Substitutions in a nanobody against antibiotic biosynthesis monooxygenase

Target, antibiotic biosynthesis monooxygenase: MVKKAIWVMLKAKPGKEAEVEAFLSQGGAMANEEPLTVNWYGVKIAPGMYGVFDTFADEEGRDAHLNGEIAKALMASAPDLFSNEIKIEKMEVLASK

Starting nanobody, numbered sequentially rather than by an antibody scheme: QVQLVESGGGMVQPGGSLRLSCAASGFAIRETWNSWVRRAPGKGPEWVSTIKPGGGGTSYADSVKGRFTISRDNAKNTLYLQMNSLKPEDTALYYCATLLERRGTITLHWGQGTQVTVSS

The two are predicted to dock like this:
Amino acid sequence: MVKKAIWVMLKAKPGKEAEVEAFLSQGGAMANEEPLTVNWYGVKIAPGMYGVFDTFADEEGRDAHLNGEIAKALMASAPDLFSNEIKIEKMEVLASK
Amino acid sequence: QVQLVESGGGMVQPGGSLRLSCAASGFAIRETWNSWVRRAPGKGPEWVSTIKPGGGGTSYADSVKGRFTISRDNAKNTLYLQMNSLKPEDTALYYCATLLERRGTITLHWGQGTQVTVSS
């Protein structure tokens, strides 16, 4: 049962939309290697606007994800890909199925 | 305002050493996840090393283990990367990045970078 989550909104720099979509696809593949990350969704909200929603059983799993390869890739790639201030919102899951 | 300013880059021969600095302002570096990232010519960005908040430990990419050491000086609010036994493959723009948490929100910040060139 998931109890913790993260949300991140990502706005692509003009002309970087394909690269951001590739980055999100790679993030999904990397999430499969994270045993404590229960769900991971990279989504397109609108042209040039994306997000990541991911869920965890507890804070231990969420902290492991924030120490993981996806977070490292985000820190490495963000200056090239995104125009927004990157904010990672920690959340509690109130309901899930 | 949160700022990160890198320095200490330069040209060095293979086998040489350099120490990079990342001066932080607007937050206490001891309380954040601090990383070095590099971008080599013709390659995408590569995570190099991370030091965790407090005394939570350090980690390194396999390509730099045993040669590079990340550290910080909390009194100077500065992150360091000691680079020894440098190779031409280490040539890159190096920048620091930080994850700063306040009230359940984590923000990502990075500097402009400092160039390291390793060549004969």

All structures and binding effects here are model predictions, so experiments might show something different.

With E101R introduced in CDR3, the binder's predicted affinity for the target falls sharply. Binder E101 lies against K90, on a target strand, and forms a salt bridge with it. With arginine there, the complex cannot be modelled with confidence, so there are no new contacts to read. The likely cause is charge reversal, which puts a positive side chain next to a positive lysine. E101 stays.

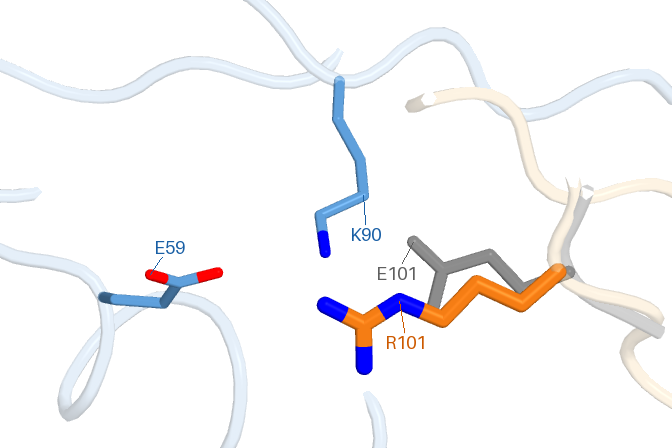
Binder E101R near target E59 and K90, with the old side chain in gray, the new one in orange and target residues in blue. Only one of the repeated predictions is pictured each time, with dashes for its possible hydrogen bonds; the text follows the consensus of the predictions, so the two can differ.

The I106E variant, also in CDR3, is predicted to bind the target far worse. Isoleucine rests against target L66 and I88 and shares a backbone hydrogen bond with I88. Glutamate keeps that bond but gives up the hydrophobic packing and pairs with target K90, while binder E101 loses its own salt bridge to that lysine. The variant apparently trades one salt bridge for another at the cost of a nonpolar contact, and it is dropped.

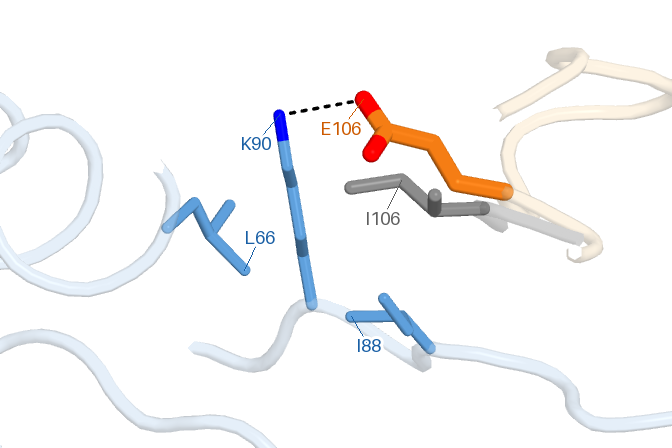
Binder I106E with target L66, I88 and K90.

Benchmarked against the running best, still the starting design, the K52A variant ranks about equally for predicted binding. This CDR2 lysine only grazes target N67, and alanine makes no lasting contact. The long side chain seems to contribute little in this setting, and K52 stays.

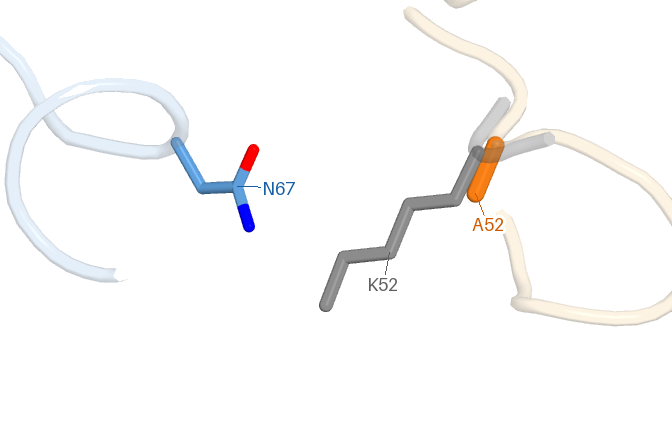
Binder K52A beside target N67.

With I106F introduced, modelled affinity falls. Phenylalanine keeps the packing against target L66 and I88, holds the backbone hydrogen bond and also reaches target K90. Binder E101 stops packing against K90, although their salt bridge survives. Hydrophobicity alone does not seem to be enough here, as the larger ring may fit less well and crowd the neighbouring charge pair. Isoleucine stays.

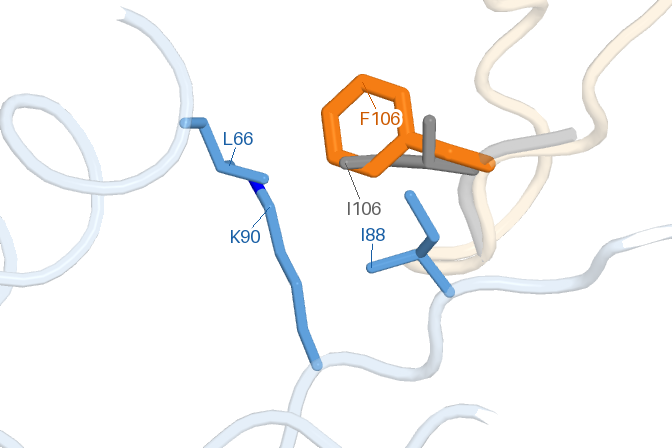
Binder I106F among target L66, I88 and K90.

As for the T105I variant in CDR3, it is expected to bind about the same. Threonine lies across target K87 and E89 and hydrogen-bonds to E89, whereas isoleucine touches only K87. Losing that hydrogen bond has little effect, which suggests it is worth little, perhaps because water can satisfy the glutamate just as well. The substitution is not kept.

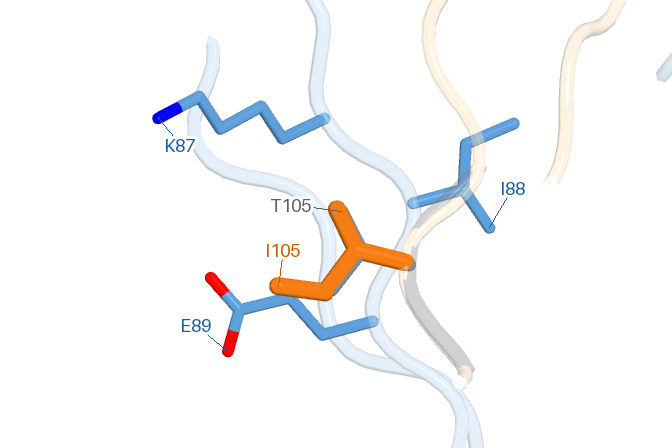
Binder T105I alongside target K87, I88 and E89.

Set against the running best, the G104E variant ranks about level for computed binding. This CDR3 glycine makes a backbone hydrogen bond with target K90, and glutamate makes the same bond without adding a salt bridge. A contact between main chains can survive a new side chain, which probably explains the tolerance. G104 stays.

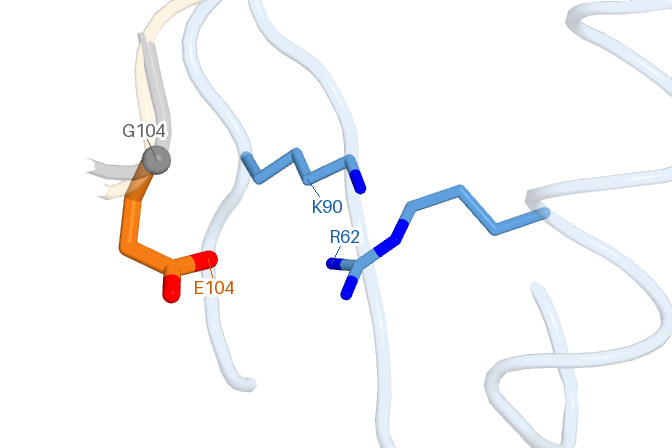
Binder G104E near target R62 and K90.

With T32A introduced in CDR1, predicted affinity rises. Neither threonine nor alanine makes a consistent contact with the target, so the contacts do not explain the gain. An indirect effect on the shape of the loop, which carries the interface residue W33 next door, is possible but unproven. T32A is carried forward as the running best.

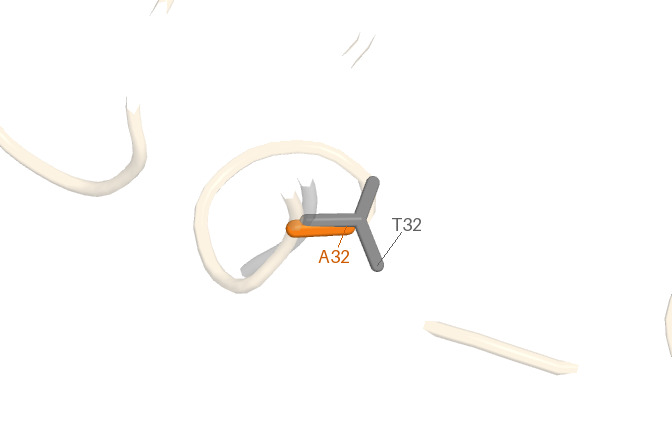
Binder T32A, with no target residue close enough to be drawn.

The T105V variant, built on T32A, is predicted to bind about the same. Valine has nearly the shape of threonine, with a methyl in place of the hydroxyl. It keeps the packing against target K87 and E89 and loses only the hydrogen bond to E89, which again looks dispensable. T105 stays.

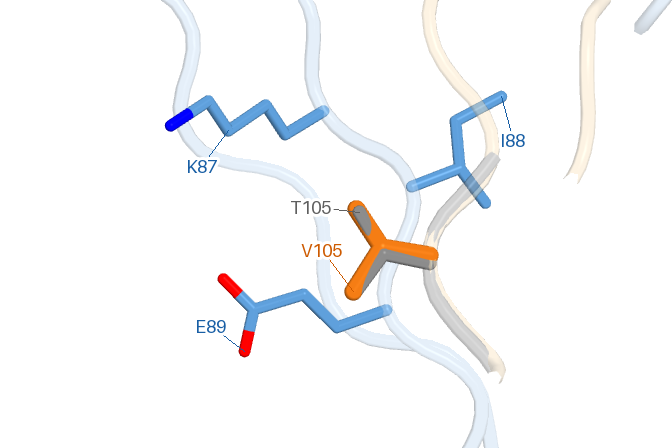
Binder T105V alongside target K87, I88 and E89.

Benchmarked against the running best, the G104D variant ranks about equally for modelled binding. Aspartate preserves the backbone hydrogen bond with target K90 and, like glutamate, finds no salt bridge. Packing lapses between binder S35 and target M75 and between binder E101 and target K90, at no evident net cost. The substitution is left behind.

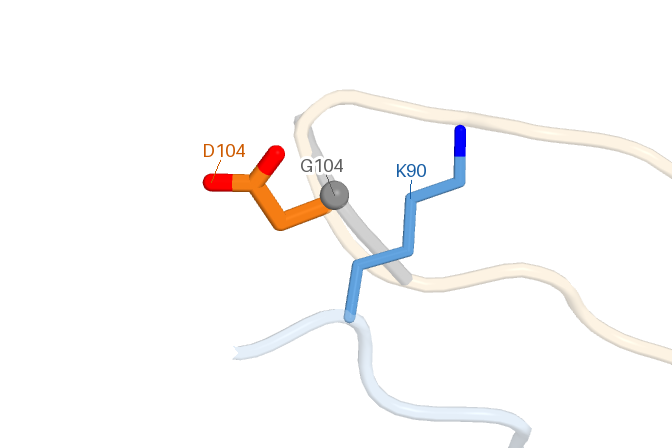
Binder G104D next to target K90.

With W33E introduced in CDR1, computed affinity rises. In the running best, the tryptophan hydrogen-bonds to N67 on a target helix, while glutamate only brushes target N67 and M75. The new contacts appear elsewhere: binder K52 hydrogen-bonds to target N67, binder V37 meets target M75, and binder T107 meets target E85. Removing the bulky ring plausibly lets the binder settle against the helical surface, and the negative charge may help position K52. W33E joins T32A in the running best.

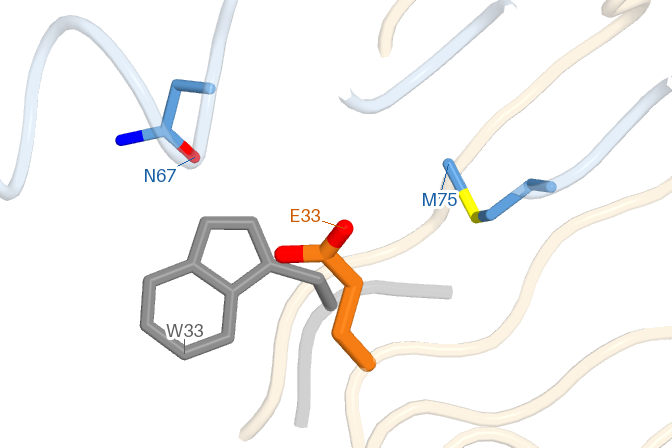
Binder W33E with target N67 and M75.

Turning to the E33F variant, it is predicted to bind far worse. Phenylalanine presses against target N67, and the hydrogen bond from binder K52 to that residue disappears. Binder V37 and R39 also lose their packing against target M75 and D80, respectively, although binder Y95 gains a hydrogen bond to the backbone of target A76. Both aromatic residues fare worse than glutamate, which suggests that a ring here obstructs a better arrangement of its neighbours. E33 stays.

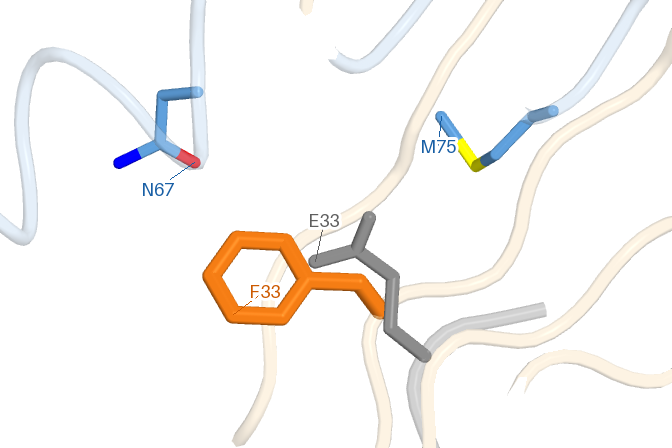
Binder E33F with target N67 and M75.

Compared with the running best, the G54Y variant ranks about equally for predicted binding. Neither glycine nor tyrosine holds a contact with the target from this CDR2 position. The ring probably has nothing within reach, and it is not kept.

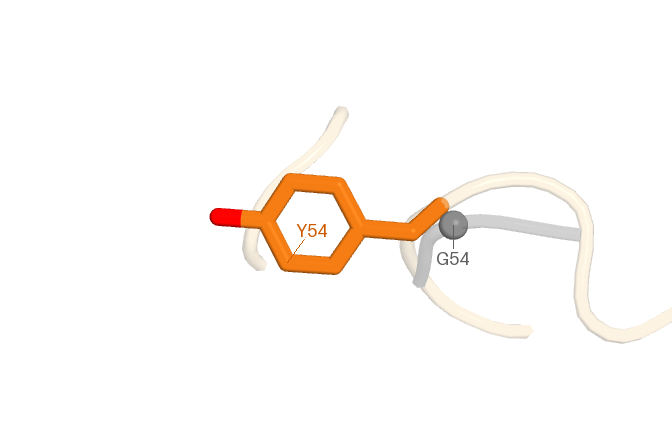
Binder G54Y, with no target residue near enough to be shown.

With T107V introduced in CDR3, expected affinity holds steady. Both side chains lean on E85 in a target loop, so the similar shape seems sufficient without the hydroxyl. Binder T105 loses its packing against target K87, with little apparent consequence. T107 stays.

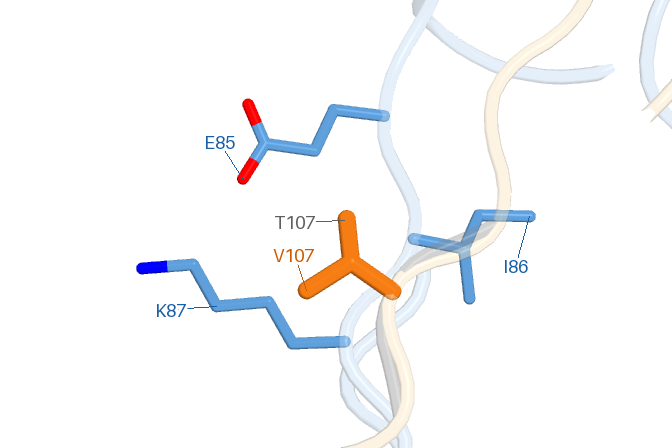
Binder T107V alongside target E85, I86 and K87.

The L108P variant in CDR3 is modelled as binding far worse. Leucine sits against target M75 and I86, linking a helix and a strand, and makes a backbone hydrogen bond with I86. Proline still touches both residues, but that bond is gone, as might be expected of a residue with no amide hydrogen. Binder S35 and V37 lose contact with target M75, and binder R39 no longer packs against target D80. New hydrogen bonds from binder Y95 and W110 to the target backbone do not make up for what is probably a disrupted strand pairing. L108 stays.

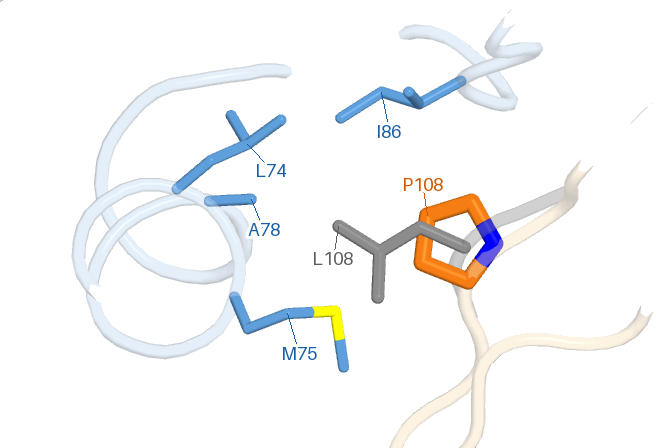
Binder L108P among target L74, M75, A78 and I86.

Benchmarked against the running best, the L108H variant ranks far lower for predicted binding. No reliable placement on the target emerges, so the fate of leucine's contacts with target M75 and I86 is unknown. Histidine can make the backbone hydrogen bond that proline cannot, which points to the side chain as well: a polar ring probably suits this hydrophobic patch poorly. The variant is dropped.

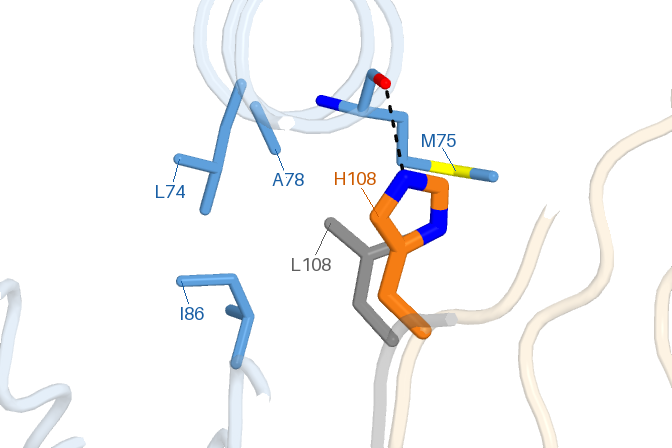
Binder L108H among target L74, M75, A78 and I86.

With G104Y introduced, predicted affinity is about unchanged. The backbone hydrogen bond with target K90 persists, the ring adds no contact, and binder E101 loses its packing against K90 while keeping the salt bridge. With two acids and an aromatic all tolerated, this position appears to work through its main chain. Glycine stays.

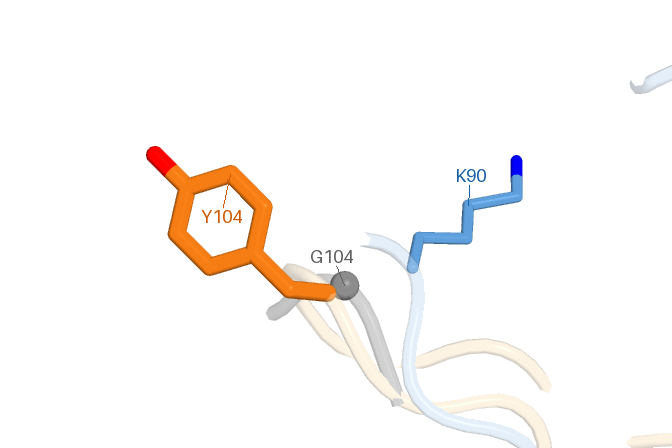
Binder G104Y next to target K90.

As for the I106P variant, it is expected to bind far worse. In the running best, isoleucine contacts target L66, I88 and K90. Proline keeps the latter two and a backbone hydrogen bond with I88, presumably through its carbonyl, but no longer reaches L66. Target K90 also loses its salt bridge and packing with binder E101 and its backbone hydrogen bond with binder G104. The rigid ring likely distorts this stretch of CDR3, and I106 stays.

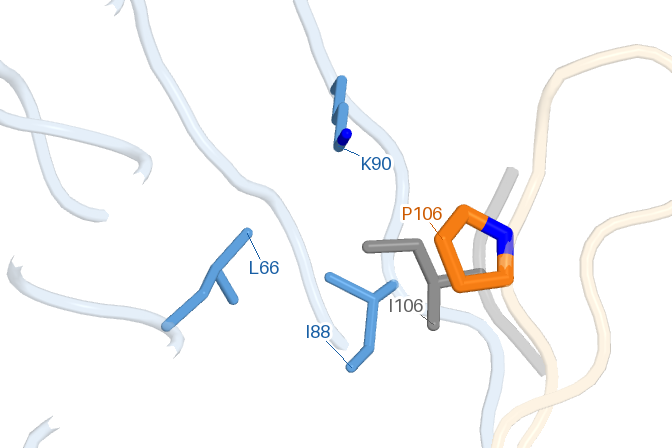
Binder I106P with target L66, I88 and K90.

The best design overall is T32A+W33E, which has a confidently modelled interface and is predicted to bind far better than the start: QVQLVESGGGMVQPGGSLRLSCAASGFAIREAENSWVRRAPGKGPEWVSTIKPGGGGTSYADSVKGRFTISRDNAKNTLYLQMNSLKPEDTALYYCATLLERRGTITLHWGQGTQVTVSS

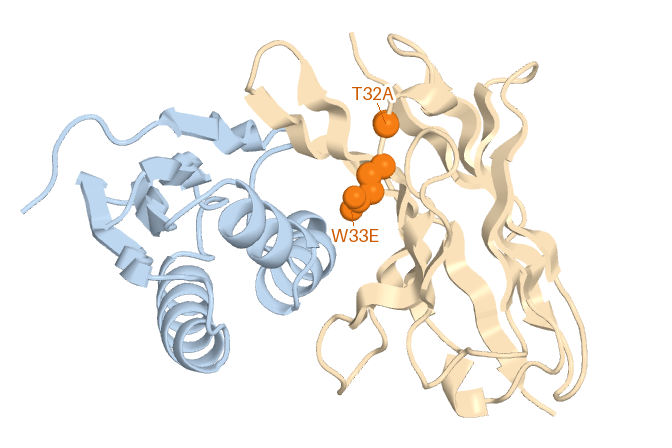
The whole final complex, with the target in pale blue, the binder in pale orange and the side chains of T32A+W33E as orange spheres.

The predictions favor a binder whose CDR3 runs alongside the target strand, with backbone hydrogen bonds from binder positions 104, 106 and 108 to target K90, I88 and I86, respectively. Aliphatic side chains do best among those tried at two of these positions: isoleucine at 106 against target L66 and I88, and leucine at 108 against target M75 and I86. Glutamate at binder 101 supplies the negative partner for target K90. Binder positions 104, 105 and 107 tolerate the side chains tried, as does 54, without any predicted gain.

On the target helices, the favored design uses S35, L99 and the framework residues V37, P45, W47, Y95 and W110, plus a salt bridge from binder R39 to target D80, though none of these positions is tested by substitution. The predictions prefer alanine to threonine at binder 32, and glutamate to an aromatic at 33, which leaves binder K52 hydrogen-bonded to target N67. They argue against a positive charge at binder 101, proline at 106 or 108, an acid or a bulky ring at 106, and a polar ring at 108.